Side-chain substitutions in a nanobody directed at a Rikenellaceae Zn-ribbon-containing protein

A glutamate on a helix is the most distinctive residue of this site on the Zn-ribbon-containing protein from Rikenellaceae. The starting nanobody surrounds it with aromatic rings, a hydroxyl group and a positive charge. Nearby, the target offers small nonpolar side chains and a short acidic strand. All structures and binding outcomes described here are predictions from a computer model, with no measurement behind them.

Target sequence: MQRTDPQSLSELLQDFFEQRKLRGALIEGRAVEVWAEVVGEYVASFTEDVYIRDGILYLSFSSAAVRSEIHIRKRFFVAKINEAIGAKAVKNIVIR

Starting nanobody: AVQLQASGGGFVQPGGSLRLSCAASGFTSSLKAMGWFRQAPGKEREFVSYIILKLGFSYYEDSVKGRFTISRDNSKNTVYLQMNSLRAEDTATYYCAATTRKGIIRRPSDFDYWGQGTQVTVSS

In silico complex, binder last:
């Protein structure tokens, strides 16, 4: 039986960070899904983009009226999104 | 122009499952959403489901919610409808449709492009 080289510390660290990256991506994907659930079909249908980075949920809309309504209630939506996820995934909302 | 080709229909017993596919070809870069409608004999075409292609948000007619799942593969310009727990009342011709419109798009008039339809028959 041929002995293979043992894994390096670098490879073990890469595996660790890859698993943490995957877990983080699942939480971020959940936040995007929950956006549609929290705001309902009308608002979601005018949402042009939604993504999360470093705990900030970035949004853009195709309707000025929808944009303004969400802007006024940002703190409410942060709370509703985190409640639906069951974690403090979103710290703030930025509307572009 | 956009062409839609639906497939995957067939005959199935109550409680069974089917998966429909709809492939879009032609000038597809302007499409915003794709979805499914169905029409039983003697009835009007009714909404089943749609998905927003960019963001993946999906919506369903109430009677299919929890049993049907729409999904997309943007690399193949294809949407799928997984139909579980099928009932006799799901028997219909299923039509794939596509649109460039934004907003709520649940009426047949909201969709610009249509496939030929595929038959789903749930026995008894």

Residues are numbered sequentially along each chain, without an antibody numbering scheme. The glutamate is target E41, which accepts a hydrogen bond from binder Y50, lies against Y50 and Y59, and forms a salt bridge with R106. In the binder's CDR2 loop, K54 hydrogen-bonds to the backbone of target E48, while L55 and F57 supply nonpolar contacts. In CDR3, K102 pairs with target E48, G103 bonds to target S45, and I104 rests on target E41 and Y42. Each mutant is made from the best design so far and compared with it.

F57->E is predicted to be very harmful. The CDR2 phenylalanine lies against target W35, A36 and A44, and with glutamate in its place the model cannot position the binder reliably. A carboxylate probably pays heavily for shedding water beside this nonpolar patch.

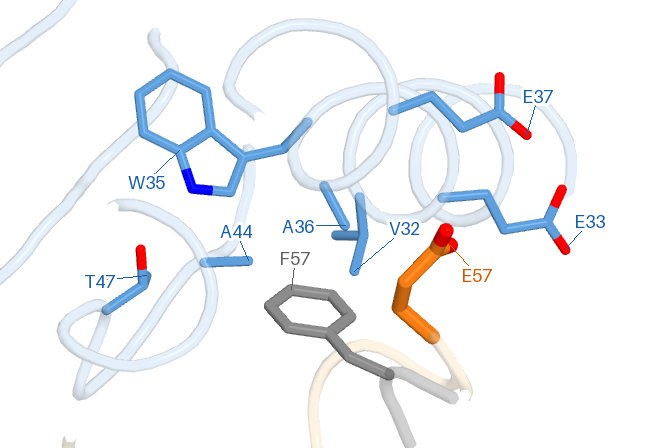
Binder F57->E near target W35, A36 and A44, with the old side chain in gray, the new one in orange and target residues in blue. Only one of the repeated predictions is pictured each time, with dashes for its possible hydrogen bonds; the description keeps to bonds found in a majority of the models.

G103->A is expected to reduce affinity. The backbone of this CDR3 glycine hydrogen-bonds to that of target S45, whereas the mutant yields no dependable complex. Such a close approach of main chains may leave no room for a methyl group, or may require a loop shape that glycine adopts more easily.

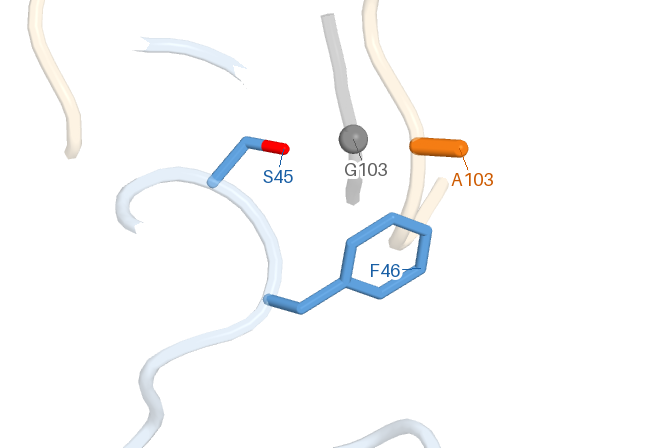
Binder G103->A beside target S45 and F46.

L55->H gives a predicted loss. The leucine touches target T47 and the strand residues D49 and V50, but the histidine mutant is placed too uncertainly for its contacts to be read. A flat, polar ring is plausibly a poor replacement for an aliphatic side chain here, and the starting design stays ahead.

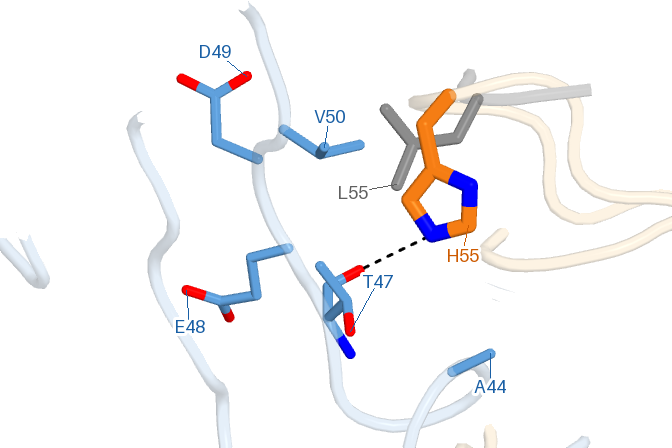
Binder L55->H with target T47, E48, D49 and V50.

F57->I is predicted to be helpful. Isoleucine keeps the contact with target A36 and exchanges W35 and A44 for V32. Its neighbours shift too: binder K54 gains a salt bridge with target E48, L55 moves from target D49 and V50 onto E48, and the G103 backbone makes a new hydrogen bond to target S45. Taken with the glutamate mutant, this suggests that the position needs nonpolar character, and that a compact side chain lets the loop settle better than a ring does. I57 is carried forward.

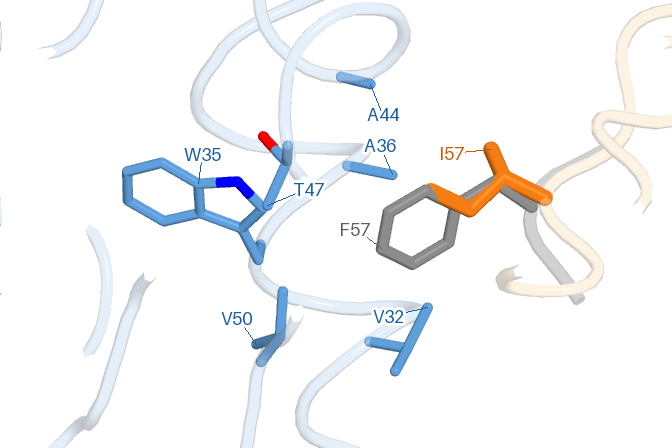
Binder F57->I among target V32, W35, A36 and A44.

I104->P is expected to enhance affinity. The CDR3 isoleucine lies against target E41 and Y42, whereas proline meets the aromatic pair Y42 and F46. Binder L55 now reaches target V32, and K102 reaches target S62. The hydrogen bond between binder G103 and target S45 takes its backbone-to-backbone form, and the K54 salt bridge disappears. Proline often sits well against aromatic rings and also restricts a loop's motion, either of which could account for the result. P104 joins I57 in the best design so far.

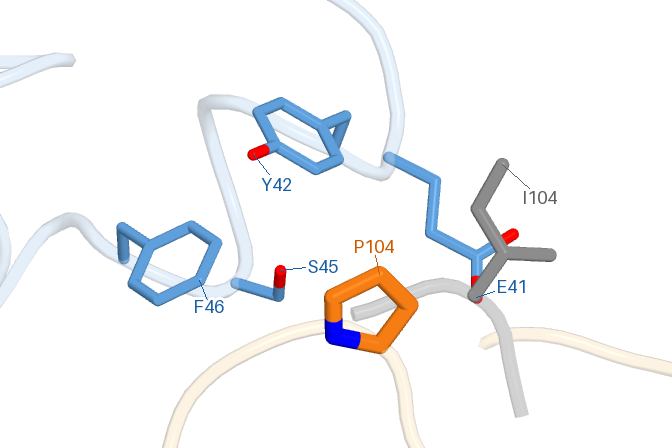
Binder I104->P facing target E41, Y42, S45 and F46.

R106->A brings a large predicted loss. The CDR3 arginine forms the salt bridge with target E41, and without it no credible binding mode emerges. Alanine has neither the reach nor the charge, so the glutamate would presumably be left at the interface without its countercharge.

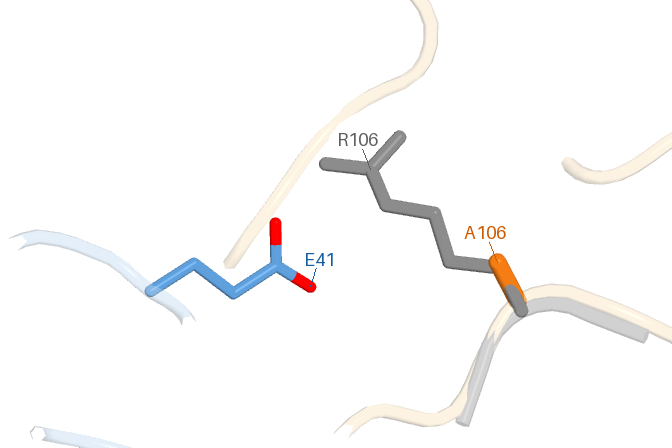
Binder R106->A and target E41.

Y59->T is expected to reduce affinity sharply. Both the tyrosine and the threonine touch target E41 from CDR2, so the contact partners alone do not explain the drop. One possibility is that a broad ring covers the glutamate side chain far better than a short, branched residue can.

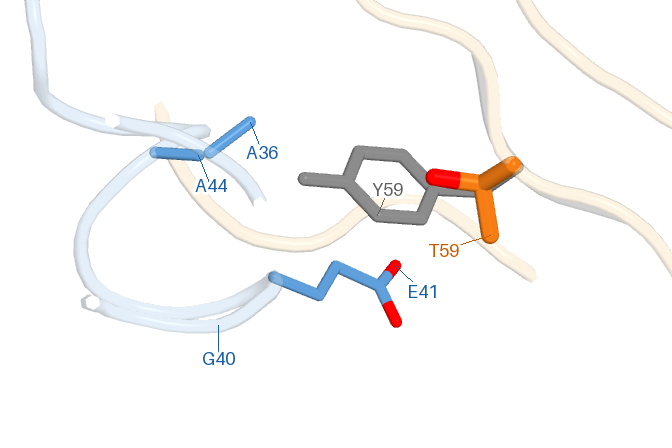
Binder Y59->T near target A36, G40, E41 and A44.

L55->I is predicted to be harmful. At this stage leucine lies against target V32, T47 and E48, and isoleucine retains these while adding D49. The longer list of neighbours brings no benefit, perhaps because branching next to the backbone fits less comfortably than leucine's branching farther out.

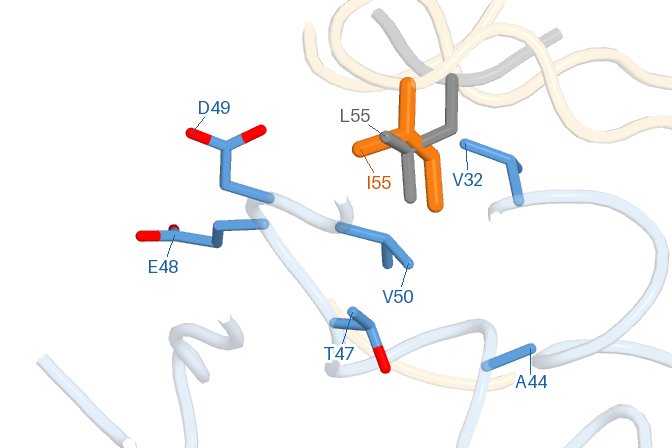
Binder L55->I with target V32, T47, E48 and D49.

For L55->T, the predicted loss is large. Threonine keeps target E48 but lets go of V32 and T47, and a new contact between binder I57 and target A44 does not compensate. It branches as isoleucine does but is shorter and more polar, which probably leaves the nonpolar part of this surface poorly covered.

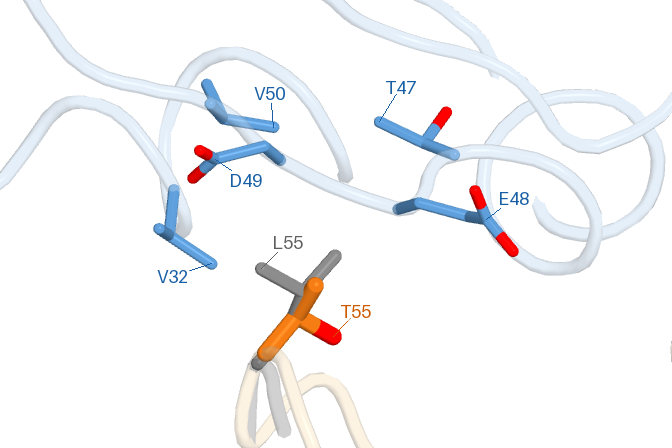
Binder L55->T alongside target V32, T47 and E48.

L55->W is predicted to be strongly harmful. Where leucine fits against target V32, T47 and E48, tryptophan leaves the model without a trustworthy arrangement. The indole is likely too bulky. With histidine, isoleucine and threonine also falling short, the position appears to select for size and shape as well as hydrophobicity, and leucine is retained.

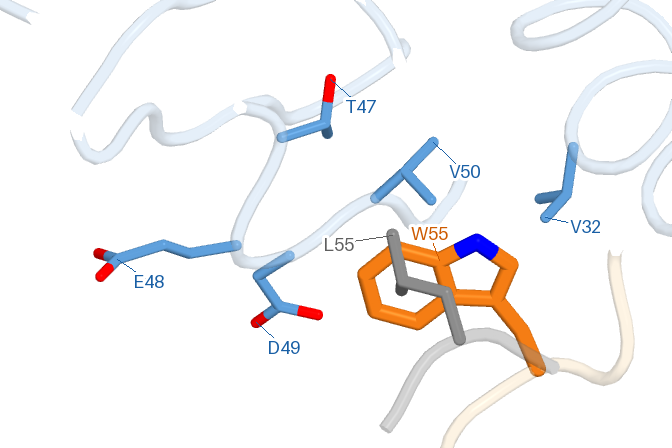
Binder L55->W near target V32 and the stretch from T47 to V50.

R106->Q is expected to reduce affinity greatly. Glutamine cannot reproduce the salt bridge to target E41, and the binder's placement becomes uncertain. Because a neutral hydrogen-bond donor fares badly just as alanine does, the likely requirement is arginine's positive charge, its length, or both.

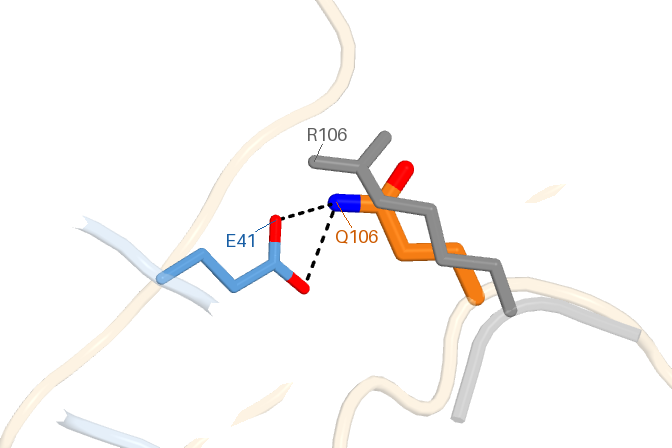
Binder R106->Q opposite target E41.

K102->R is predicted to be harmless, with no clear gain. Like lysine, arginine touches target F46 and S62, and it adds a salt bridge with E48. The cost of taking both charges out of water and fixing a flexible side chain may cancel the benefit of the new pair. The best design so far keeps K102.

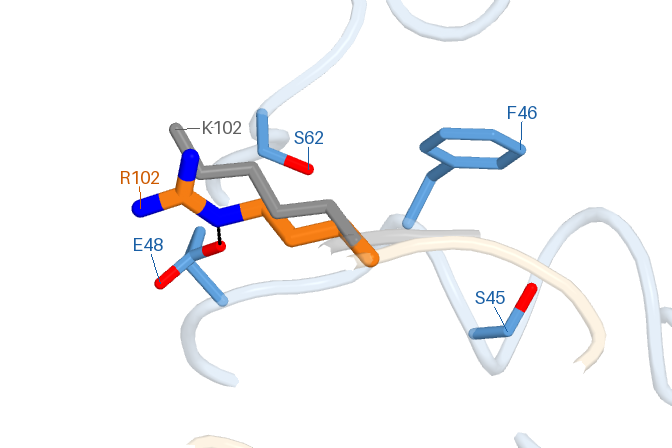
Binder K102->R with target F46, E48 and S62.

Y59->R results in a large predicted loss. The tyrosine rests on target E41, and the arginine mutant has no well-defined bound position. A positive charge near a glutamate might look attractive, but E41 already pairs with binder R106. As with threonine, removal of the aromatic ring may be what matters.

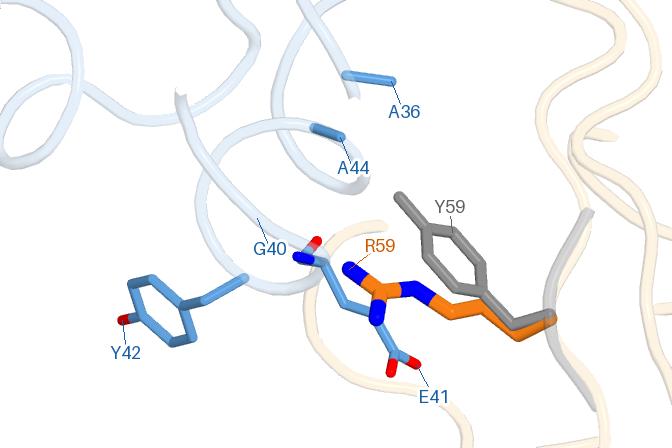
Binder Y59->R, laid onto the earlier design's pose, near target G40, E41, Y42 and A44.

I105->V gives a predicted gain. Neither side chain at this CDR3 position makes lasting contact with the target, and the only new contact is between neighbouring binder P104 and target E41. The effect therefore seems indirect, possibly a small adjustment of the loop after a methyl group is removed. V105 is carried forward with I57 and P104.

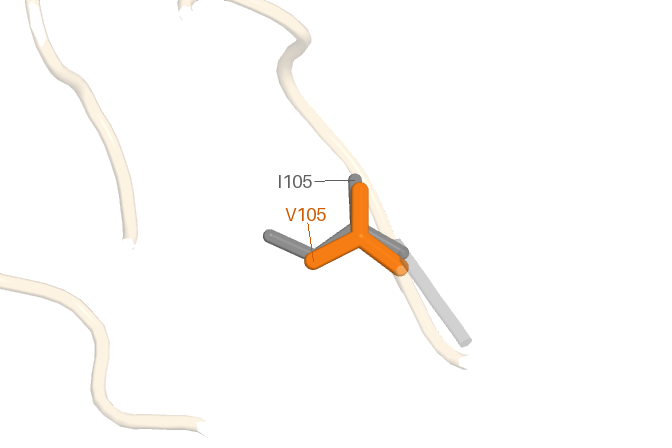
Binder I105->V, with no target residue close enough to be drawn.

Y59->R, now made in the design carrying V105, is predicted to be very harmful. The contact between tyrosine and target E41 again gives way to a complex that cannot be modelled with confidence. The change in CDR3 apparently does nothing to relax the preference for tyrosine here.

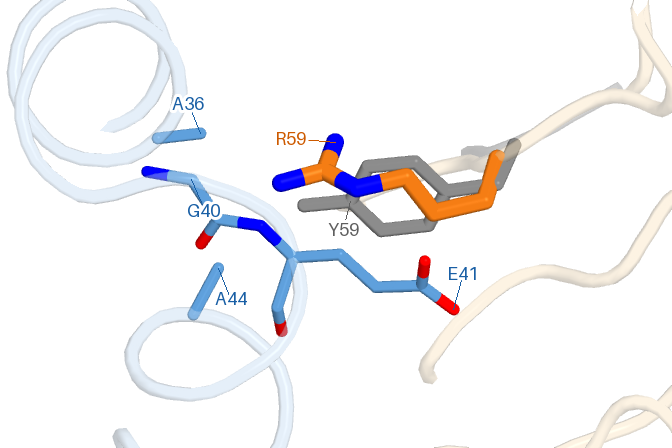
Binder Y59->R in the V105 background, with target A36, G40, E41 and A44.

Y50->F is expected to reduce affinity. The CDR2 ring still lies against target E41, but the hydrogen bond goes with the hydroxyl, and binder P104 exchanges target E41 for S45. The simplest reading is that a partly enclosed carboxylate benefits from a donor as well as from aromatic cover. Y50 is retained.

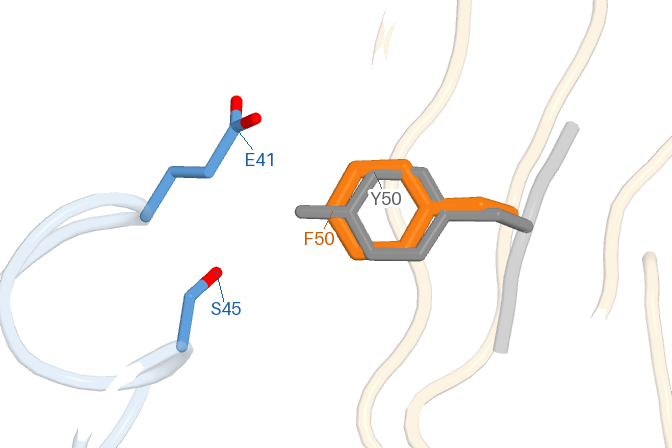
Binder Y50->F beside target E41 and S45.

The best design overall is F57->I/I104->P/I105->V. It shows a large predicted gain over the starting nanobody, and its interface is modelled with confidence.

Final nanobody: AVQLQASGGGFVQPGGSLRLSCAASGFTSSLKAMGWFRQAPGKEREFVSYIILKLGISYYEDSVKGRFTISRDNSKNTVYLQMNSLRAEDTATYYCAATTRKGPVRRPSDFDYWGQGTQVTVSS

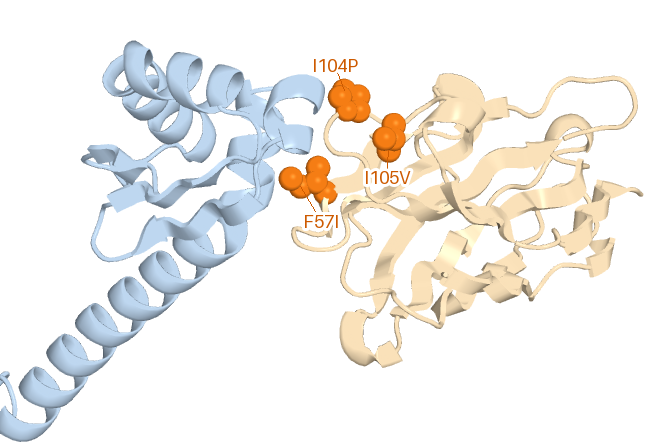
The whole final complex, with the target in pale blue, the binder in pale orange and the side chains of F57->I/I104->P/I105->V as orange spheres.

The predictions favor a binder that meets target E41 with complementary chemistry: a salt bridge from R106, a hydroxyl from Y50 and an aromatic face from Y59. On the nonpolar surface around target V32, A36 and T47, they favor medium-sized aliphatic side chains, specifically leucine at binder position 55 and isoleucine at 57. Binder I52 against target S45 and K54 against target E48 complete the CDR2 contacts, although no mutant tests them. In CDR3, the preference is for glycine at 103 to approach the backbone of target S45, proline at 104 against target E41 and Y42, and valine at 105, with lysine and arginine serving about equally at 102.

The changes the predictions count against most are an acidic residue at binder position 57, a shorter neutral one at 106, threonine or arginine in place of the ring at 59, and a small polar or very bulky one at 55. Histidine or isoleucine at 55, a methyl group at 103 and removal of the hydroxyl at 50 carry smaller but clear predicted costs.